# Side-chain changes in a minibinder against ribosomal protein bL17

The target is bacterial large ribosomal subunit protein bL17.

Target sequence: MRHSRRVPLLGRPADQRKAMLRSLTTQLLQHGQITTTKARARAVRSEAERMITLAKEGTLPARRQALGYLYDKKLVHALFADVPTRYATRNSGYTRIRRTLPRRGDNSEMAVIELVD

Starting binder sequence: DEDEEDDRADLRQYGLDEARRREFAARLQELERALDAGASDDEVLRRFVEIARRLGMGLPMVAYLYRRAASREGLRRAIARLRRILRQ

Predicted complex (target, then binder):
């Protein structure tokens, strides 16, 4: 018999995962790299590249979508100011994932996800 | 202070040689002068984006200034801090 709490402190588990993904994506773009689990890095890659594609598009609707996702409005403005020239000739592959040493005490595969210069 | 030490560590990651450090400091001084002469915050930010790109600095450096440009005084203080760090 599984003995579990059905109401998480921050809301439903799916809501917590979505908020974590938004937070990790915001952090990646703020800092250029983050270390997390391999599974989370893959999910963050998808979202970060979506944000970069929005910034390359550069329209007001694209900016509104980015503002609705990323937690840092100033980051969104920086992204839209910088990305169109920074990634002008690149159509994909704006991030790179590399493996790192597992943390002691669990078997989680850890990875670094970073922006490509 | 502790915030300045964090900023110094962040800037170190770019590995600027002495010539690039001097160039960065000179361009930042020009931005300070432009602010004092009445240039808009948007013009200063646009010029900063160009400086960062020219010197091979990534989006995080651009975001650094944007995050601190909530006010004209905040923008001025951020530029002055970067200049102080580069002189050390």
């Amino acid at each position: 018999m599984r003995h579990s709490r059905r109401v998480p402190l921050l809301g439903r588990p799916a809501d917590q995962r979505k908020a974590m993904l938004r937070s990790l994506t915001t952090q990646l773009l703020q800092h250029g790299q983050i270390t997390t689990t391999k599974a989370r890095a893959r999910a963050v890659r998808s979202e970060a590249e979506r944000m970069i594609t929005l910034a390359k598009e550069g329209t007001l609707p694209a900016r509104r979508q980015a503002l609705g996702y990323l937690y840092d409005k100033k980051l969104v403005h920086a992204l839209f100011a910088d990305v169109p020239t920074r990634y002008a000739t690149r159509n994909s592959g704006y991030t790179r994932i590399r493996r790192t040493l597992p943390r002691r005490g669990d078997n989680s595969e850890m990875a670094v996800i970073e922006l490509v210069d | 202070d502790e915030d300045e030490e964090d900023d110094r560590a962040d800037l170190r990651q770019y590995g600027l040689d002495e010539a690039r450090r001097r160039e960065f400091a000179a361009r930042l001084q020009e931005l300070e002068r432009a602010l004092d002469a009445g240039a808009s915050d948007d013009e200063v930010l646009r010029r900063f984006v160009e400086i960062a790109r020219r010197l091979g600095m990534g989006l995080p450096m651009v975001a650094y200034l944007y995050r601190r440009a909530a006010s004209r005084e905040g923008l001025r203080r951020a530029i002055a801090r970067l200049r102080r760090i580069l002189r050390q």

Every structure and outcome here is computed rather than measured, with each effect drawn from a comparison of predicted interfaces.

## Design 1: Met57Val

Would you expect Met57Val to destabilise the complex between the starting binder and the target?

Result: No, predicted stability stays about the same, and the starting design remains the running best. This binder loop residue hydrogen-bonds to target Arg86 through its backbone, which valine can do as well as methionine. Elsewhere, binder Leu59 gains contact with target Ala78, while binder Arg67 loses its salt bridge to target Asp72.

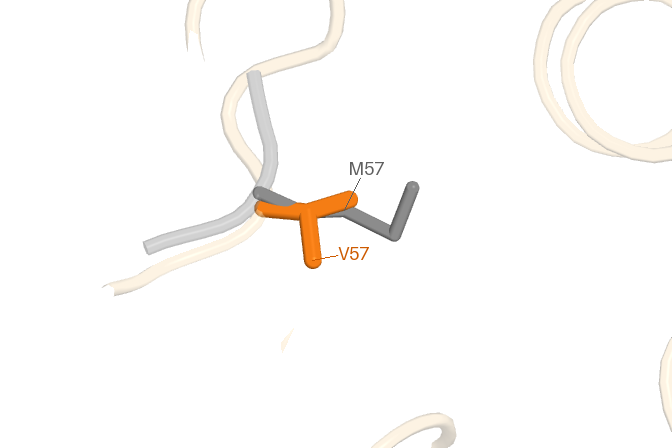
Met57Val, with the old side chain gray and the new one orange; target residues, blue in close-ups, are too distant to appear here. Dashes in these pictures mark polar contacts in a single prediction; the text counts only contacts that most of the models share.

## Design 2: Asp10Ile

Could you tell me whether Asp10Ile improves the binder's affinity for the target?

Result: Yes, predicted affinity improves greatly, and this becomes the running best. Neither side chain at position 10, in the binder's first helix, keeps steady contact with the target. However, binder Gln13 gains a hydrogen bond to the backbone of target His31, and binder Leu59 now rests against target Leu29 and Ala78. The benefit appears indirect: trading a charge for a hydrophobic group may alter how the first helix sits.

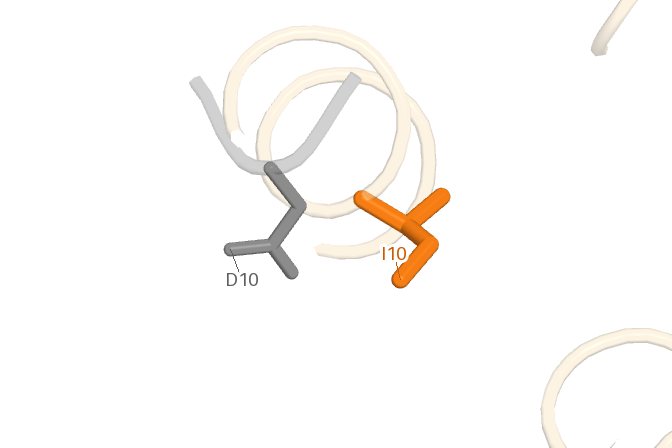
Asp10Ile, with no target residue near enough to draw.

## Design 3: Met57Val

What is the net effect on binding when the running best, now carrying Ile10, receives Met57Val?

Result: A large net loss in predicted binding, so Met57 stays. The backbone hydrogen bond to target Arg86 survives, but binder Leu59, Pro60 and Arg67 lose their packing against target Leu29, Gln30 and Lys74, respectively. Valine branches close to the backbone and may, in this sequence, shift the loop and the helix that follows it.

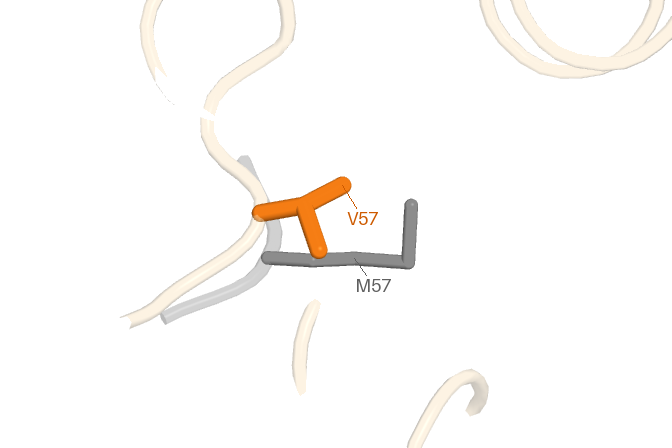
Met57Val, with no target residue within drawing range.

## Design 4: Pro60Tyr

How would Pro60Tyr change the binder's engagement with the target?

Result: It sharply weakens predicted engagement, and the change is dropped. Pro60, in the binder's fourth helix, nestles against target Gln30, His31 and Gly32, where a helix gives way to a loop. With tyrosine, the binder cannot be placed reliably, so its new contacts are unknown. A large aromatic ring plausibly fits poorly where compact, rigid proline sits.

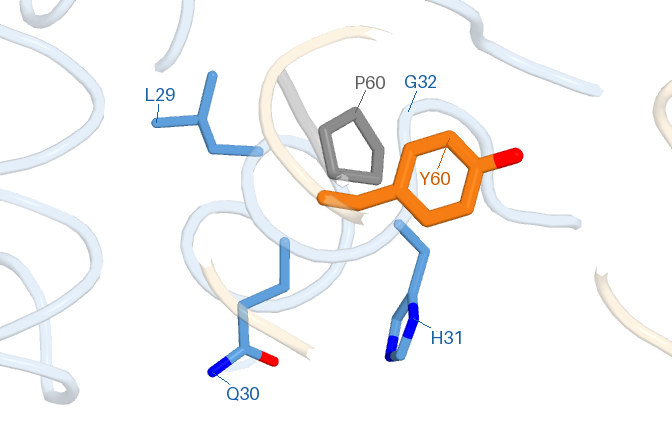
Pro60Tyr beside target Leu29, Gln30, His31 and Gly32.

## Design 5: Val49Leu

Would you expect Val49Leu to destabilise the complex?

Result: Yes, the complex is predicted to be much less stable, so Val49 is retained. From the binder's third helix, valine lies against target Ala81 and Asp82. The leucine variant yields no trustworthy bound arrangement. Both residues are hydrophobic, which suggests that shape matters: leucine may reach too far for this close approach to a target helix.

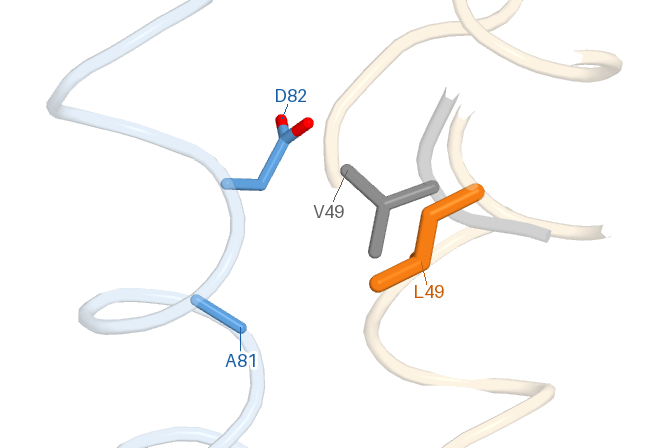
Val49Leu with target Ala81 and Asp82.

## Design 6: Tyr66Phe

Does Tyr66Phe improve this binder's affinity?

Result: No, predicted affinity drops steeply, and the running best stands. Tyr66, in the binder's fourth helix, covers target His77, Ala78 and Ala81. Phenylalanine keeps the ring and lacks only the hydroxyl, yet the binder's position becomes uncertain. The hydroxyl has no modelled hydrogen bond to the target, so the contacts do not explain the loss.

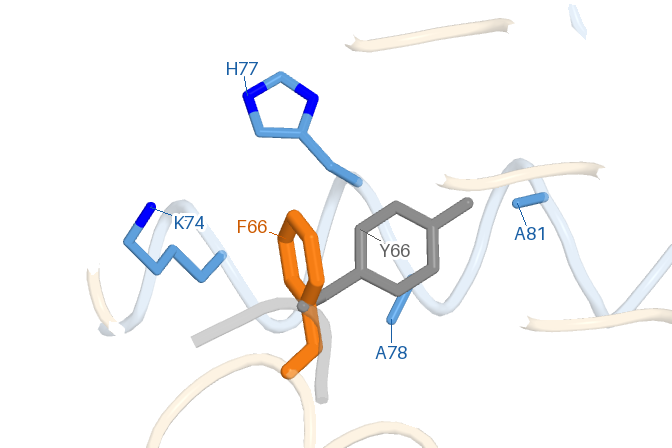
Tyr66Phe with target Lys74, His77, Ala78 and Ala81.

## Design 7: Tyr66Asp

What is the net effect on binding of altering the running best to give the Tyr66Asp variant?

Result: A large predicted loss, and tyrosine stays. The ring that lies across target His77, Ala78 and Ala81 is gone, and no dependable complex emerges. Aspartate is short and costly to remove from water, so it is probably ill suited to covering a patch built largely from alanines.

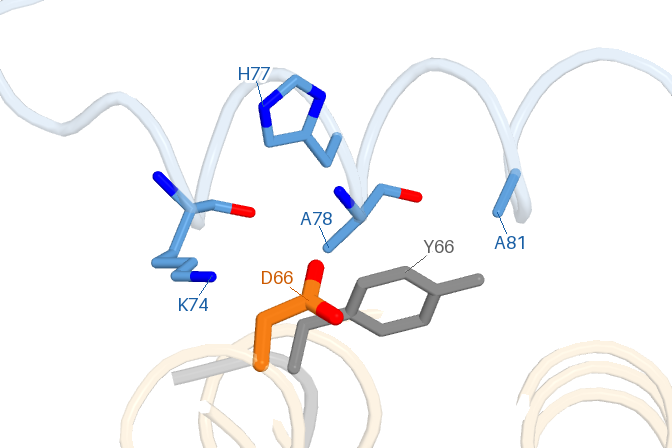
Tyr66Asp laid onto the running best's pose, with target Lys74, His77, Ala78 and Ala81.

## Design 8: Asp7Ala + Ala70Asp

How would Asp7Ala + Ala70Asp affect engagement with the target?

Result: The pair strengthens predicted engagement, and both changes enter the running best. Position 7, in the binder's first helix, has no lasting target contact before or after. Binder loop position 70 only grazes target Lys74, whether as alanine or aspartate. A negative charge near that lysine could help, but the contacts show no clear cause, and neither change is tested alone.

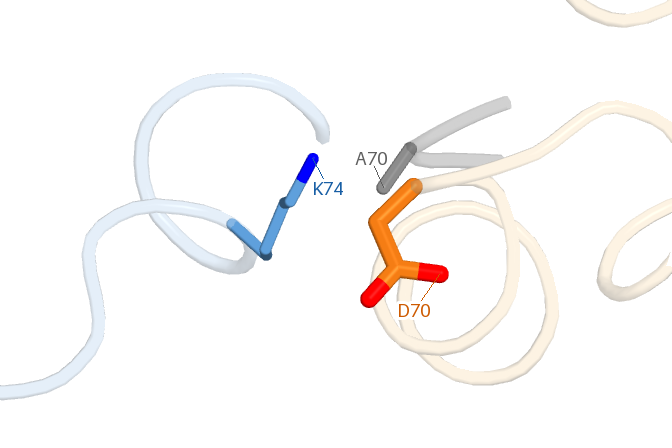
Ala70Asp beside target Lys74.

## Design 9: Pro60Gln

Would you expect Pro60Gln to make the complex less stable?

Result: Yes, the modelled complex is strongly destabilised, so Pro60 is kept. Glutamine still meets target His31 and Gly32 but lacks proline's contact with target Gln30, and binder Leu59 parts from target Leu115. Since tyrosine also fares badly here, proline's small ring and its restraint on the backbone may both help to seat the fourth helix.

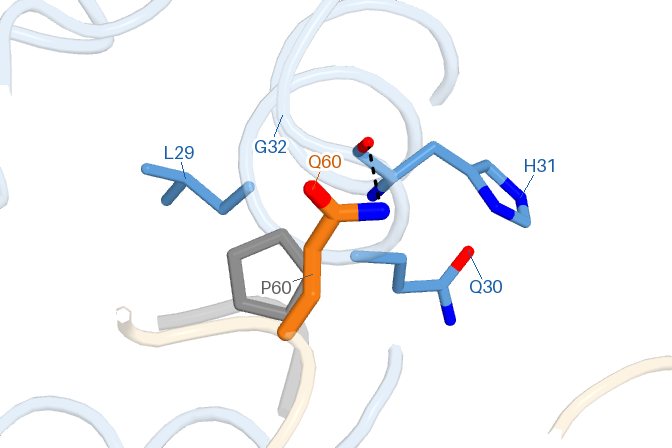
Pro60Gln with target Leu29, Gln30, His31 and Gly32.

## Design 10: Met57Val

With Ala7, Ile10 and Asp70 in the binder, can you say whether Met57Val improves affinity?

Result: Yes, predicted affinity improves, and Val57 joins the running best. Its backbone still bonds to target Arg86. Binder Pro60 gains contact with target Leu115, while binder Leu59 loses target Leu29, Ala78 and Leu115. These shifts do not readily explain a gain. The same change is neutral in design 1 and very harmful in design 3, so its effect seems to depend on the rest of the binder.

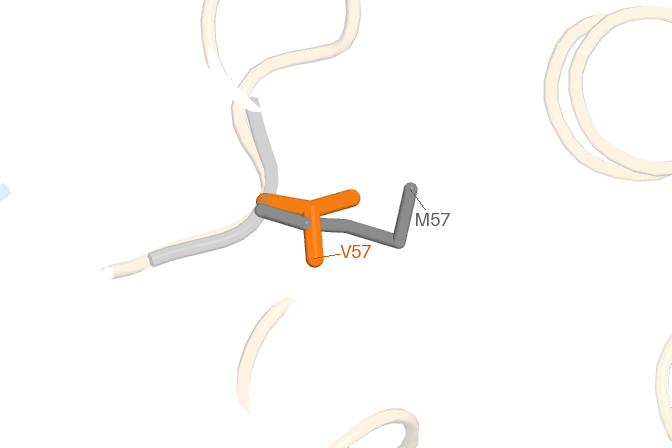
Met57Val, with no target residue close enough to show.

## Design 11: Arg53Gln + Val62Met

What is the net effect on binding when the running best takes Arg53Gln + Val62Met?

Result: A large net loss is predicted, and neither change is kept. Arg53, in the binder's third helix, leans on target Thr85. Glutamine instead hydrogen-bonds to target Thr85 and Asp82, including the latter's backbone, and touches target Arg86. In the binder's fourth helix, Met62 keeps valine's contact with target Asp82 but not with Ala78. Binder Val49 also loses target Ala81, and binder Arg67 loses target Gln30. The lost packing may outweigh the new hydrogen bonds, though neither change can be blamed alone.

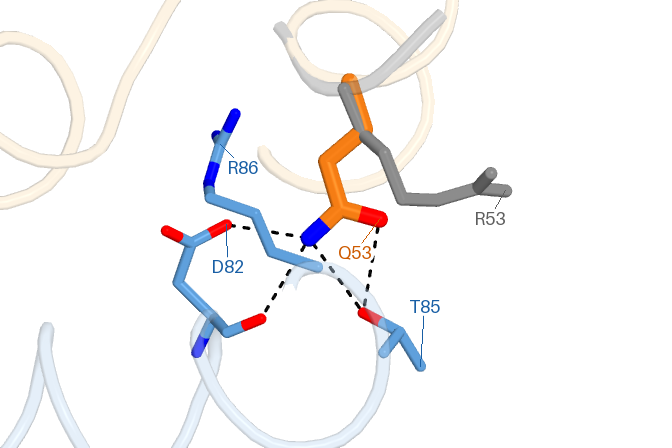
Arg53Gln with target Asp82, Thr85 and Arg86.

## Design 12: Arg67Asn + Asp70Tyr

How would Arg67Asn + Asp70Tyr change the binder's engagement?

Result: It greatly weakens modelled engagement, leaving the running best as it is. Arg67, in the binder's fourth helix, lies against target Gln30, Asp72 and Lys74 and forms a salt bridge with that aspartate. Shorter, neutral asparagine offers only a hydrogen bond to target Asp72. In the binder's loop, Tyr70 lacks even the light touch of Asp70 on target Lys74. Removing both complementary charges is a plausible cause, but their shares cannot be separated.

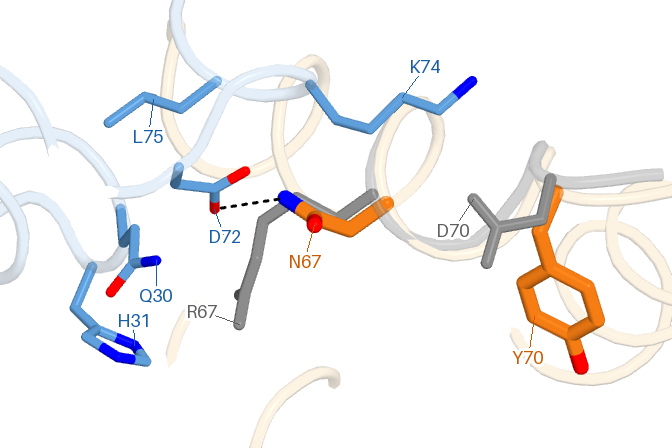
Arg67Asn + Asp70Tyr with target Gln30, His31, Asp72, Lys74 and Leu75.

## Design 13: Leu59Gly

Would you expect Leu59Gly to destabilise the binder–target complex?

Result: Yes, computed stability falls a long way, and Leu59 stays. This leucine in the binder's fourth helix presses against target Leu79 and Asp82. With glycine, the prediction settles on no reliable placement. Losing the side chain probably empties a hydrophobic contact, and glycine's flexibility may also loosen the helix.

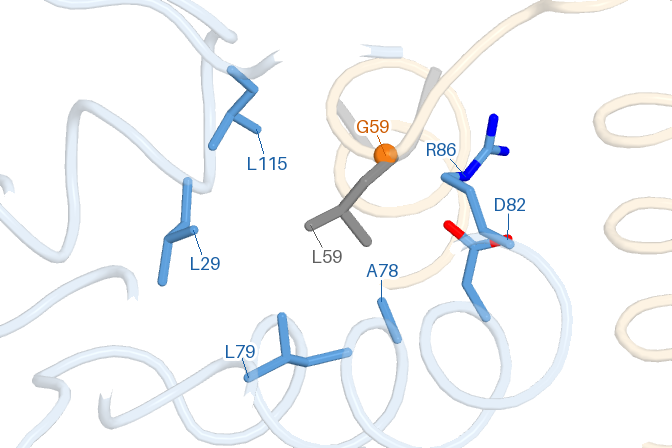
Leu59Gly laid onto the running best's pose, with target Leu29, Ala78, Leu79, Asp82, Arg86 and Leu115.

## Design 14: Ala52Gly

Could you tell me whether Ala52Gly improves affinity for the target?

Result: No, predicted affinity drops, so Ala52 is retained. Either residue at this position in the binder's third helix only brushes target Arg86, but with glycine, binder Val62 loses contact with target Ala78. Alanine favors a helix much more than glycine does, so the cost may come from poorer support behind the interface.

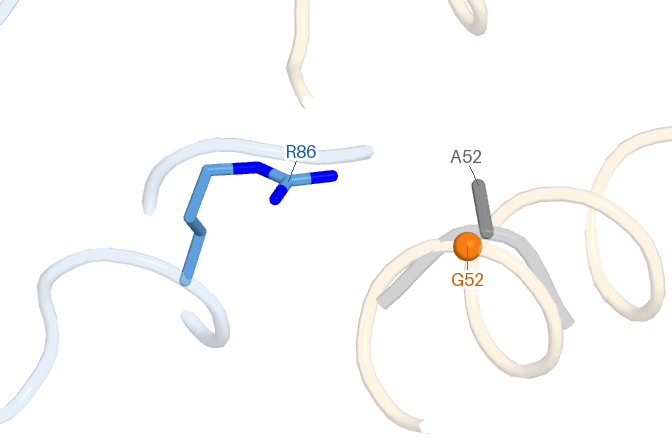
Ala52Gly beside target Arg86.

## Design 15: Tyr66Phe

What is the net effect on binding of Tyr66Phe, now that the running best also carries Ala7, Val57 and Asp70?

Result: Essentially no net effect is predicted, and the running best keeps Tyr66. Phenylalanine covers target His77, Ala78 and Ala81 just as tyrosine does, which suggests that the ring does the work here. The large loss in design 6 warns that tolerance of this change depends on the surrounding sequence.

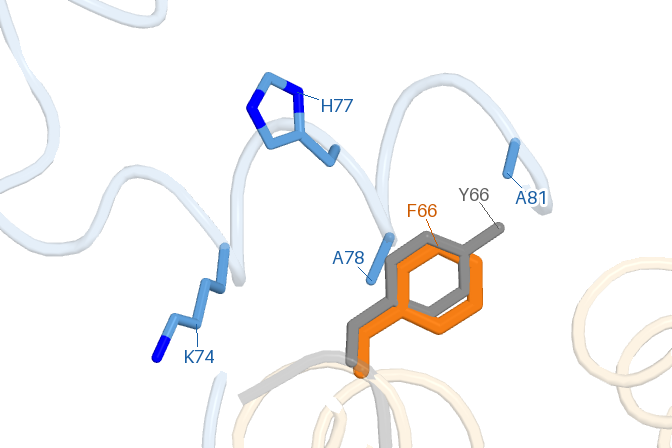
Tyr66Phe alongside target Lys74, His77, Ala78 and Ala81.

## Design 16: Leu59Trp

How would Leu59Trp alter engagement with the target?

Result: It is predicted to weaken engagement severely, and it is not carried forward. Leucine sits against target Leu79 and Asp82, whereas the tryptophan variant has no credible docked position. Tryptophan is also hydrophobic but may be too bulky. Together with the glycine variant, this points to a site suited to a medium-sized nonpolar side chain.

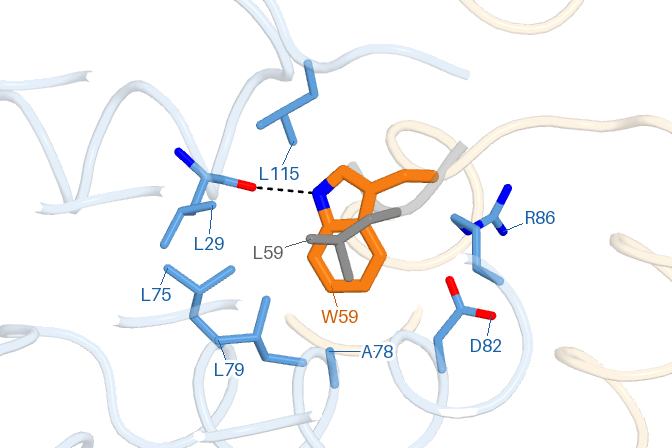
Leu59Trp with target Leu29, Leu75, Ala78, Leu79, Asp82, Arg86 and Leu115.

## Design 17: Arg67Asp

Would you expect Arg67Asp to destabilise the complex?

Result: Yes, the complex is predicted to be far less stable, so Arg67 stays. The salt bridge with target Asp72 gives way to two negative charges close together, and the packing against target Gln30 and Lys74 disappears. Binder Leu59 regains target Ala78, apparently without compensating. Made alone, this change supports the inference that arginine's charge, reach or both matter here.

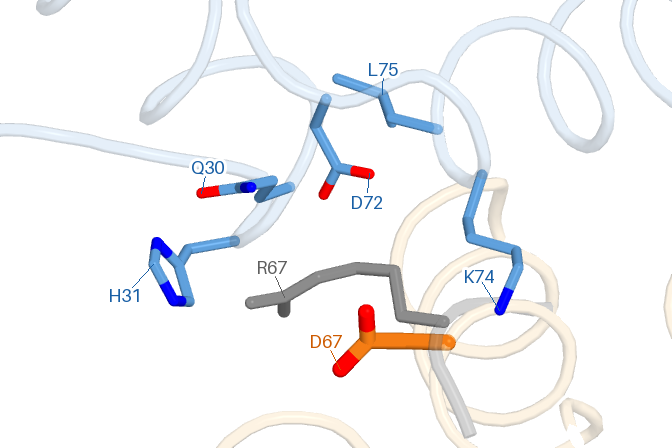
Arg67Asp with target Gln30, His31, Asp72, Lys74 and Leu75.

## Design 18: Arg53Lys + Ala69Val

Does Arg53Lys + Ala69Val improve the binder's affinity?

Result: No, predicted affinity drops, and both changes are set aside. Binder Lys53 preserves the positive charge and the contact with target Thr85, adding a hydrogen bond to that residue's backbone. In the binder's loop, Ala69 skims target Lys74, while Val69 has no steady target contact. These small differences do not explain the loss or reveal which change causes it.

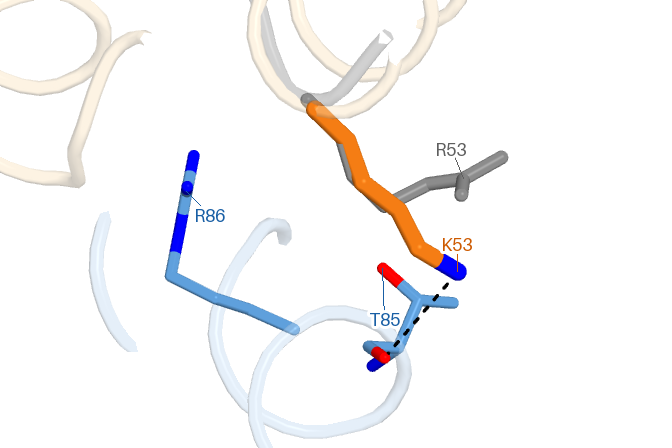
Arg53Lys with target Thr85 and Arg86.

## Asp7Ala + Asp10Ile + Met57Val + Ala70Asp

The best design overall is design 10, which carries these four changes and is predicted to bind far better than the start, with a confidently modelled interface.

Final binder sequence: DEDEEDARAILRQYGLDEARRREFAARLQELERALDAGASDDEVLRRFVEIARRLGVGLPMVAYLYRRADSREGLRRAIARLRRILRQ

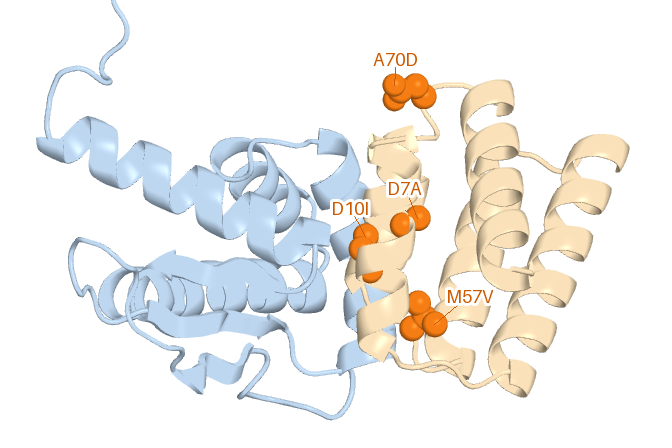
The whole final complex, with the target pale blue, the binder pale orange and the side chains that differ from the start as orange spheres.

## What this target wants from a binder

The predictions favor an interface carried mainly by the binder's fourth helix. They prefer medium-sized, hydrophobic Leu59 against target Leu79 and Asp82, and compact Pro60 against target His31, Gly32 and Leu115. Binder position 66 suits an aromatic ring over target His77, Ala78 and Ala81, with tyrosine safer than phenylalanine. Binder position 67 suits a long, positive arginine that pairs with target Asp72.

Around this core, the favored design keeps small nonpolar residues close to the target: binder Val49 at target Ala81 and Asp82, and binder Val62 at target Ala78 and Asp82. Binder Arg53 rests on target Thr85, although it and Val62 are only changed as parts of pairs. Hydrogen bonds link binder Gln13 to the backbone of target His31, and the backbone of binder Val57 to target Arg86. Residues with little or no target contact also count, as the predictions favor binder Ile10 and the combination of Ala7 with Asp70.

On the binder, the predictions argue against larger side chains at 49, 59 and 60, glycine at helical positions 52 and 59, and aspartate at 66 or 67. Extra hydrogen bonds do not guarantee better predicted binding, and a change such as Met57Val needs judging afresh whenever the rest of the binder changes.